Scientist: The target is a bacterial acylphosphatase.

Target sequence: MNERLEATVSGRVQLVMYRDFVQRKASGLKLTGFVKNIPDGTVRVVAEGSRESLERLLARLHKGSLLSKVDTVSPSWHPATGEFMKFVIAYE

Starting minibinder: SLEERKRELIKEFRAAAIEFKRNPKDPEVVERFFRISVELEELFEKIDPEGLEEMKEWLKENL

Here is the predicted structure of the unmutated complex.
Amino acid sequence: MNERLEATVSGRVQLVMYRDFVQRKASGLKLTGFVKNIPDGTVRVVAEGSRESLERLLARLHKGSLLSKVDTVSPSWHPATGEFMKFVIAYE
Amino acid sequence: SLEERKRELIKEFRAAAIEFKRNPKDPEVVERFFRISVELEELFEKIDPEGLEEMKEWLKENL
């Protein structure tokens, strides 16, 4: 049964290859969804897949890319919608 | 070897970081720094995952 992770990430996480990092990790875990920059300086992540893969992604969100500094990750858990075909970087 | 590549990549990363500090608005310098940073991150995750924290600390002290 697929689940849905929604997370907001704060810190120095924009313009430091963080969205690229998240997309690479989520795709490698066979997750679908998106990652996007939010105007308040945070990054939003929405991912769907197995609970096991989502927990692994959550751990990666906390570690962050080499150039990033992650302050907080605020997760919430939901039933999957099945609406995503792949994991993408969203710009709007 | 992966250990030899790691040593080479650390040298390249440090040089790119210093050049980035000196020329943070030069597109070629920025591109090179970001590209090498991703490459180093991927290699360390594969063969030395704890070494990434050491590199992050180096960045704080040198950038």
């Amino acid at each position: 049964m697929n689940e849905r992770l929604e997370a907001t990430v704060s810190g120095r996480v924009q313009l430091v290859m963080y969205r690229d990092f998240v997309q690479r990790k989520a795709s490698g875990l066979k997750l679908t969804g998106f990652v996007k920059n939010i105007p308040d300086g945070t990054v939003r992540v929405v991912a769907e897949g197995s609970r096991e893969s989502l927990e692994r992604l959550l751990a990666r969100l906390h570690k962050g890319s080499l150039l990033s500094k992650v302050d907080t990750v605020s997760p919430s858990w939901h039933p999957a919608t099945g609406e995503f075909m792949k994991f993408v970087i969203a710009y709007e | 070897s992966l250990e030899e590549r790691k040593r080479e990549l650390i040298k390249e990363f440090r040089a790119a970081a210093i050049e980035f500090k000196r020329n943070p608005k030069d597109p070629e310098v920025v591109e090179r720094f970001f590209r090498i940073s991703v490459e180093l991150e991927e290699l360390f995750e594969k063969i030395d995952p704890e070494g990434l924290e050491e590199m992050k600390e180096w960045l704080k002290e040198n950038l």

All structures and changes in binding discussed here are computed predictions, not laboratory measurements.

What happens with E41→M in the binder's second helix?

Colleague: E41 touches target F21 and S65, forms a salt bridge with R24 and hydrogen-bonds to the backbone of L66. The replacement is predicted to be very harmful, leaving no reliable binding arrangement. Methionine has similar reach but no carboxylate, so it probably cannot sustain those polar interactions.

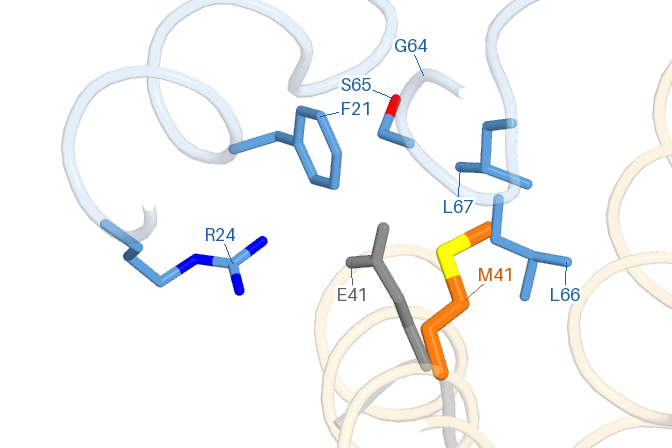
E41→M overlaid on the earlier pose, with the old side chain gray, the new one orange and target residues, including F21, R24 and L66, blue. In every panel, a dashed line is a polar contact in that particular model; the text follows the consensus of the predictions, so the two can differ.

Scientist: Back on the starting design, what about F13→Y/F33→L/E42→F?

Colleague: Binder F13, in the first helix, touches target L66. In the second, F33 meets target L67 and E42 pairs with target R24. This combination is predicted to be very harmful, and the binder cannot be placed with confidence. Losing a charge pair or adding a hydroxyl beside a leucine could contribute, but the effects aren't separated.

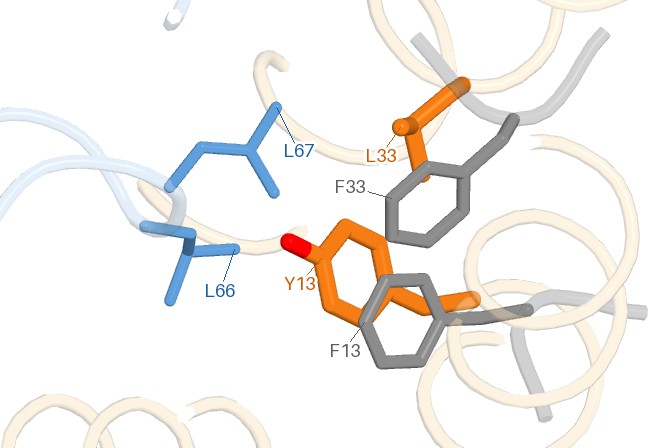
F13→Y and F33→L beside target L66 and L67.

Scientist: How does S37→Q/E42→D/L52→H fare?

Colleague: Binder S37 touches target L67, E42 pairs with target R24, and L52, in the third helix, only grazes target L66. The variant is predicted to be helpful and becomes the best design so far. Q37 reaches both target leucines, D42 forms salt bridges with target R24 and K25, and H52 rests against target K63 and L66 while hydrogen-bonding to the G64 backbone. Elsewhere, binder E45, P49 and M55 gain contacts with target K25, K63 and L66, respectively. A closer fit around the target's loop may explain the shared gain.

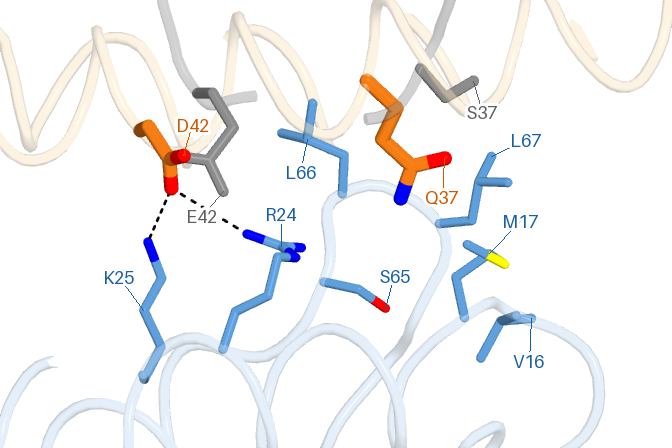
S37→Q and E42→D with target R24, K25, L66 and L67.

Scientist: Building on that, what does K56→T do?

Colleague: K56, in the binder's third helix, lies against target L66 and hydrogen-bonds to the backbone of K63 and S68. Threonine here is predicted to be very harmful. It bonds to the target's L66 backbone instead, and although binder F44 gains contact with that leucine, E41 loses target F21. The short, branched side chain probably cannot reach lysine's partners.

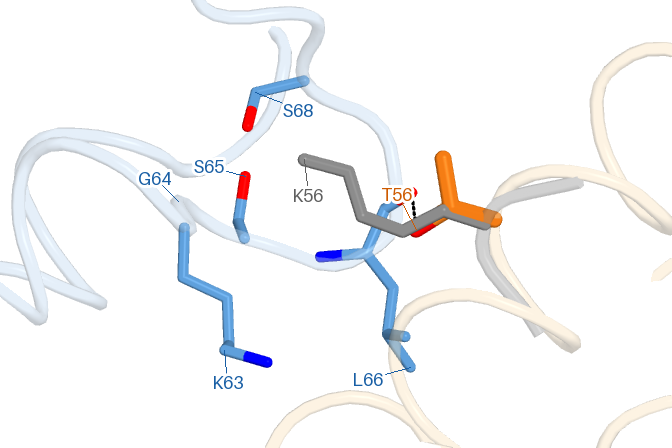
K56→T beside target K63, L66 and S68.

Scientist: And Q37→A/L43→I/H52→F?

Colleague: Binder Q37 touches target L66 and L67, L43 has no lasting target contact, and H52 meets target K63, L66 and the G64 backbone. Together these replacements are predicted to be harmful, so they are dropped. A37 keeps only target L67, while F52 touches target K63, S65 and L66 without the G64 hydrogen bond. Binder V38, E45 and P49 also lose contacts. Nonpolar contact may be a poor substitute for the reach and hydrogen bonding given up.

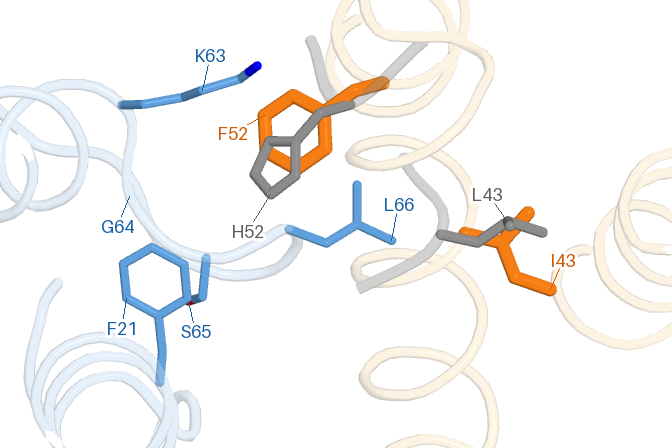
H52→F and L43→I, with target F21 and K63 through L66.

Scientist: What comes of F33→M/Q37→Y/K56→T?

Colleague: Binder F33 touches target L67, Q37 touches both loop leucines, and K56 bonds to that loop's backbone. The set is predicted to be very harmful, with no dependable complex. K56→T is already damaging alone and may be enough to explain this, though a bulky tyrosine could also crowd the loop.

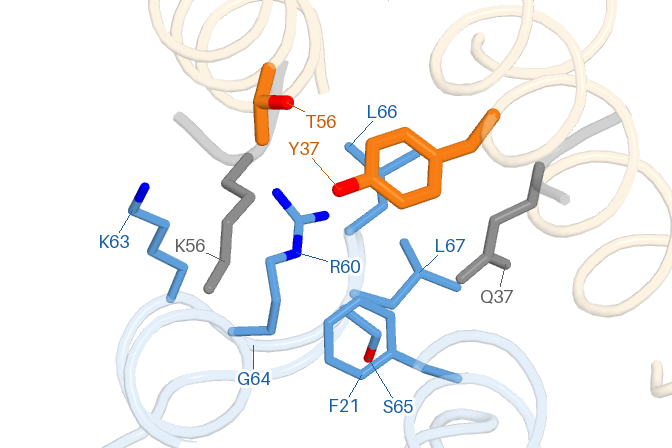
Q37→Y and K56→T with target residues including K63, L66 and L67.

Scientist: What about Q37→H/E45→K/K56→D?

Colleague: Binder Q37 and K56 hold the target loop, while E45 forms salt bridges with target K25 and R60. This variant is predicted to be very harmful too, and its position on the target is unresolved. Lysine at 45 would face positive charges, and aspartate at 56 cannot donate hydrogen bonds to backbone carbonyls. Either could matter, as could the histidine.

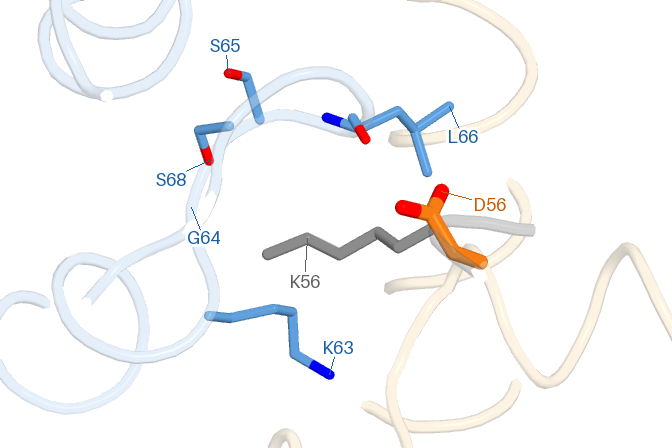
K56→D overlaid on the earlier pose, near target K63, L66 and S68.

Scientist: And Q37→H alone?

Colleague: The binder's glutamine lies against target L66 and L67. Even by itself, histidine is predicted to be very harmful. No convincing complex emerges, perhaps because a rigid ring cannot settle beside the leucines as a flexible glutamine does.

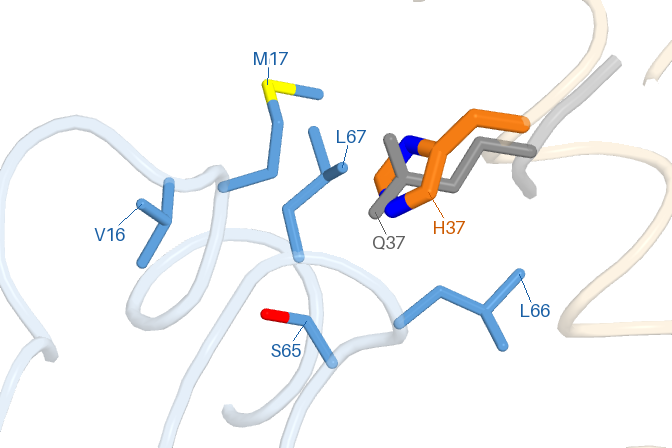
Q37→H near target M17, L66 and L67.

Scientist: What does E45→W do?

Colleague: Binder E45 sits against target K25 and R60, pairing with their charges. Tryptophan is predicted to be highly harmful, leaving the binder's placement uncertain. A large neutral ring seems poorly suited to this positive patch on the target's helices.

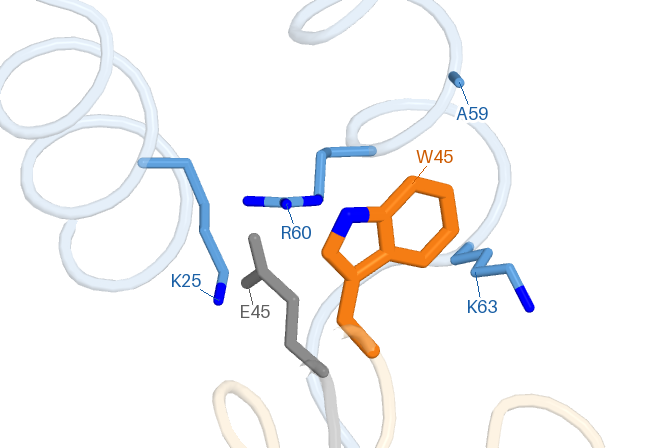
E45→W beside target K25, R60 and K63.

Scientist: How about Q37→G?

Colleague: This removes the binder side chain that spans target L66 and L67. It is predicted to be very harmful, and no trustworthy arrangement remains. Glycine offers the leucines little surface and may also loosen the helix just where it meets them.

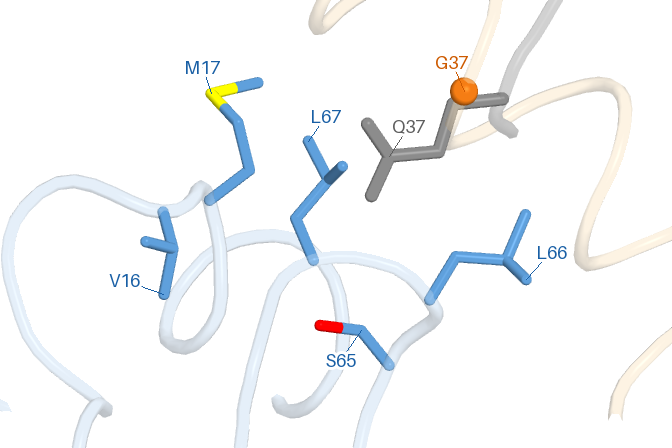
Q37→G near target M17, L66 and L67.

Scientist: And E45→P?

Colleague: Binder E45 supplies the salt bridges to target K25 and R60. Proline is predicted to be very harmful, with no clear binding mode. The lost charge is a likely cause, as with tryptophan, and proline can additionally kink a helix because it lacks a backbone amide hydrogen.

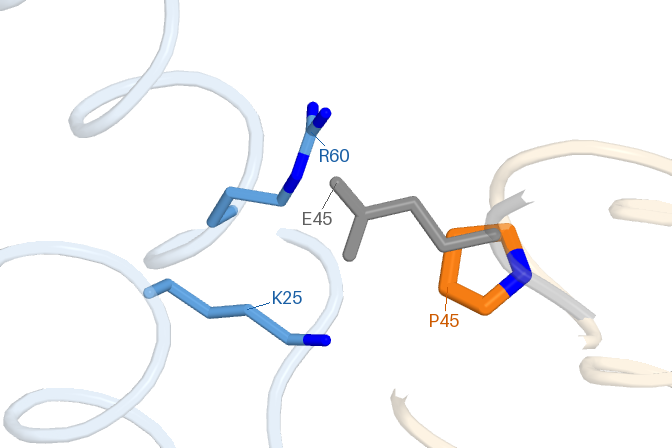
E45→P overlaid on the earlier pose, with target K25 and R60.

Scientist: What happens with V38→G?

Colleague: V38, in the binder's second helix, leans against target R24. Its replacement is predicted to be helpful, and G38 joins the best design so far. Glycine hardly reaches that arginine, but binder Q37 gains a hydrogen bond to the target's L67 backbone, while binder P49 loses its bond to target K63. Removing the branched side chain may let the helix settle more favorably against the loop, outweighing glycine's usual cost to helix stability.

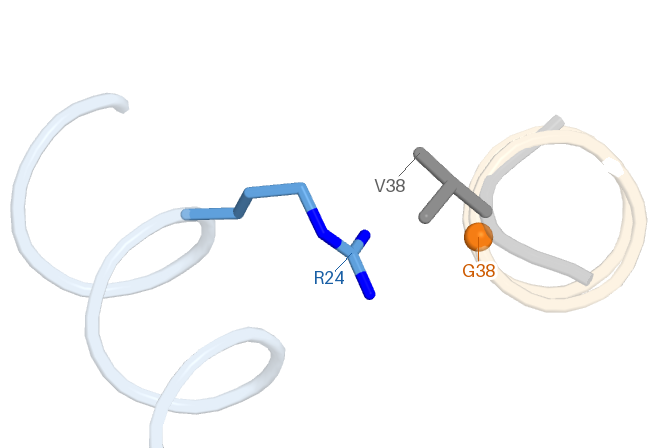
V38→G beside target R24.

Scientist: With G38 in place, how does E45→M fare?

Colleague: Binder E45 still pairs with target K25 and R60. Methionine is predicted to be very harmful, and the complex becomes uncertain. Since methionine is flexible and comfortable in helices, the missing negative charge looks like the problem it shares with tryptophan and proline.

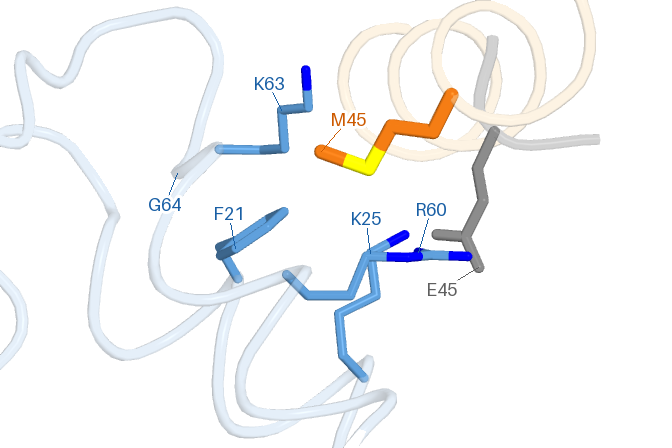
E45→M with target F21, K25 and R60.

Scientist: What about F33→I/F34→D/E41→V?

Colleague: Binder F33 touches target L67, F34 covers target M17 and L67, and E41 engages target F21, R24, S65 and L66. The combination is predicted to be severely harmful, giving no reliable placement. It puts a charge against a nonpolar patch and removes E41's carboxylate. The latter may suffice, judging from E41→M.

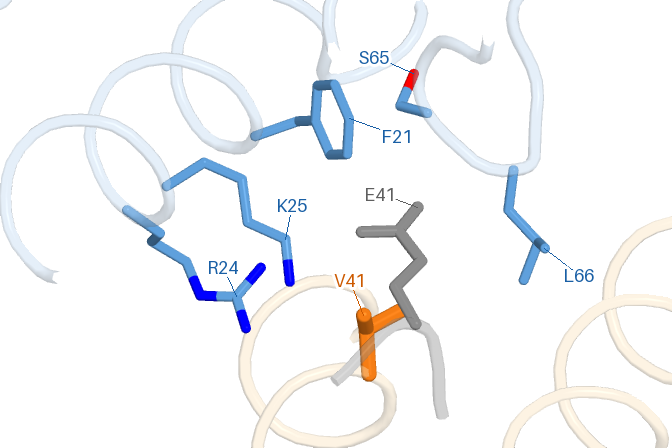
E41→V with target F21, R24, S65 and L66.

Scientist: And I18→L?

Colleague: I18 sits in the binder's first helix without persistent target contact. Leucine there is predicted to be harmful and isn't kept. It makes no regular contact either, so the interface doesn't explain the result.

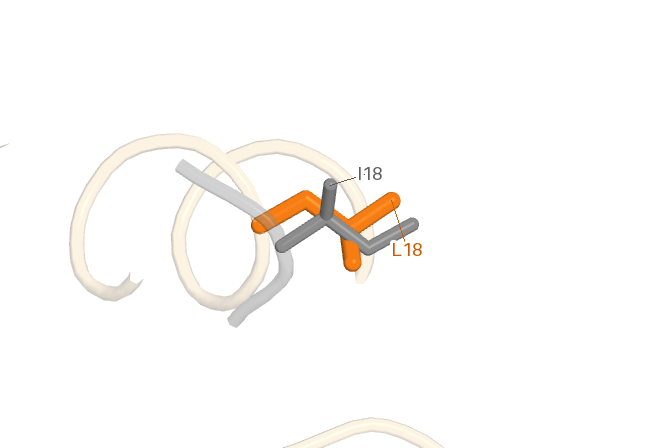
I18→L, with no target residue close enough to draw.

Scientist: What does E19→D do?

Colleague: Binder E19, next along that helix, also lacks a stable target partner. This replacement is predicted to be harmless, performing about the same, and the best design so far keeps E19. Aspartate stays off the interface and preserves the charge, which may be why little changes.

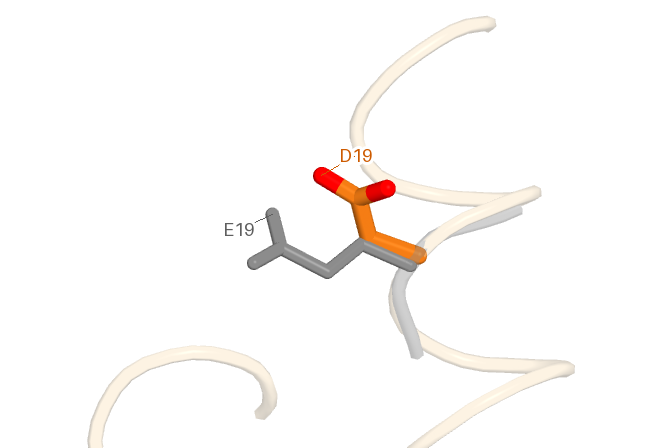
E19→D, with no target residue near enough to show.

Scientist: How does F33→L/K56→Q/L63→I turn out?

Colleague: Binder F33 touches target L67, which the binder's terminal L63 only brushes. K56 meets target L66 and bonds to the backbone of target K63 and S68. The variant is predicted to be helpful and becomes the best design so far. L33 retains target L67, while I63 has no consistent contact. Q56 still touches target L66 and now bonds to the backbone of target K63 and S65, and binder H52 gains target F21. Glutamine plausibly offers the reach that threonine lacks, but the credit belongs to the whole set.

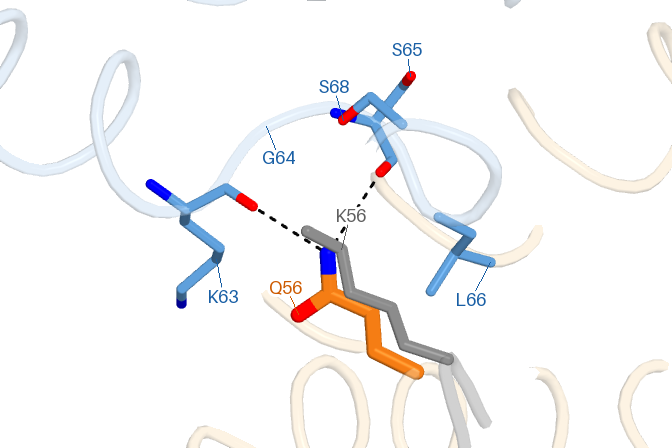
K56→Q beside target K63, S65, L66 and S68.

Scientist: From there, what about Q37→S/Q56→R/N62→Q?

Colleague: Binder Q37 bonds to the backbone of target L66 and L67, and Q56 to that of target K63 and S65. Binder N62 has no regular partner on the target. These replacements are predicted to be very harmful, leaving no well-defined complex. Serine, though accommodated in the starting design, is probably too short for glutamine's bonds, and arginine may be too bulky beside the loop.

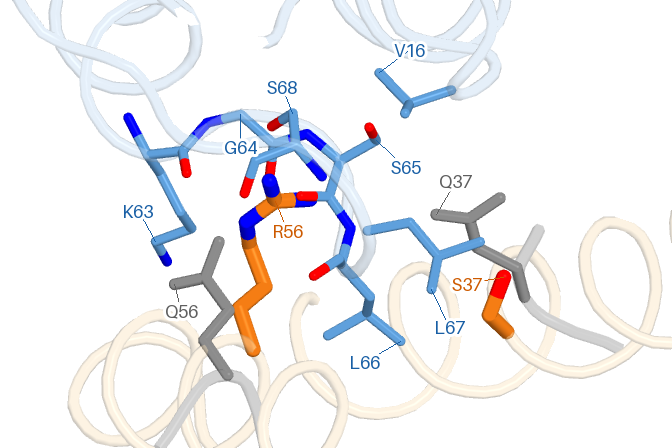
Q56→R and Q37→S overlaid on the earlier pose, with target V16 and K63 through S68.

Scientist: And L33→F/H52→A/W58→F?

Colleague: Binder L33 touches target L67, H52 contacts target F21, K63 and L66 and bonds to the G64 backbone, and binder W58 makes no sustained target contact. This variant is predicted to be very harmful, with no credible placement. Earlier designs accommodate F33, so suspicion falls more on losing histidine's ring and hydrogen bond, although an effect of W58→F on the binder's fold cannot be excluded.

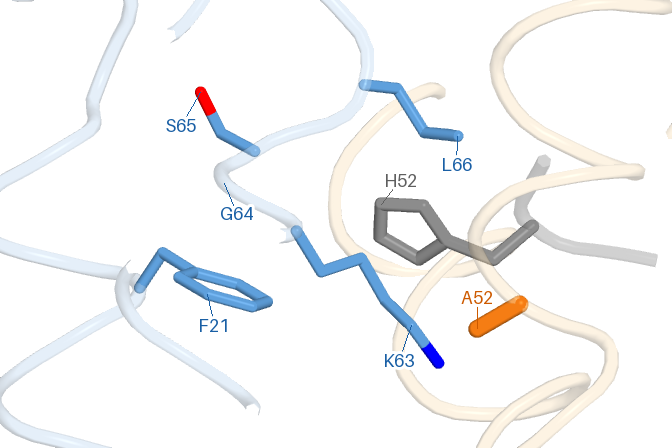
H52→A overlaid on the earlier pose, with target F21, K63, G64 and L66.

Scientist: Which design comes out best overall?

Colleague: The one carrying F33→L/S37→Q/V38→G/E42→D/L52→H/K56→Q/L63→I. Its predicted binding is far better than that of the starting design, and its interface is modelled with confidence.

Its sequence is: SLEERKRELIKEFRAAAIEFKRNPKDPEVVERLFRIQGELEDLFEKIDPEGHEEMQEWLKENI

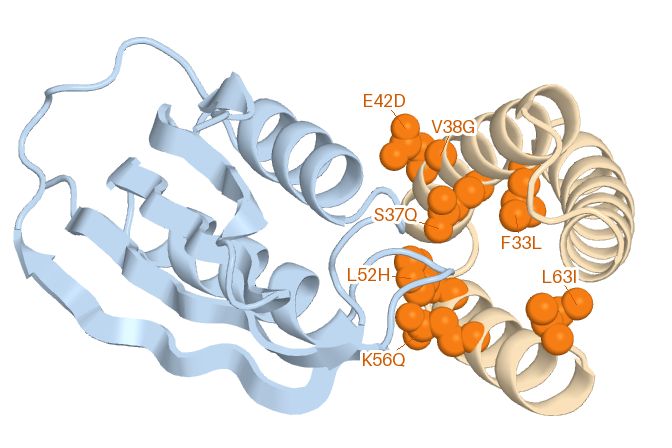
The whole final complex, with the target pale blue, the binder pale orange and side chains that differ from the start as orange spheres.

Scientist: So what does this target want from a binder?

Colleague: The predictions favor a nonpolar cradle for the target's loop leucines, L66 and L67. Binder F13, L33, F34, L40, F44, M55 and L59 provide it, with F34 also covering target M17. Around that cradle they favor polar side chains able to reach the loop's backbone: glutamine at binder positions 37 and 56, glutamate at 41 and histidine at 52.

They also favor acidic residues facing the target's positive helical patch, with binder E41 meeting target R24, D42 meeting R24 and K25, and E45 meeting K25 and R60. At binder position 38, glycine is preferred to valine, probably because it leaves room.

The changes to avoid, according to these predictions, are removing the negative charge at binder position 41 or 45, putting a ring or glycine at 37, and shortening 56 to threonine. Replacing H52 also looks unfavorable, though that evidence comes only from combined replacements. Even away from the interface, a conservative replacement such as I18→L can weaken predicted binding.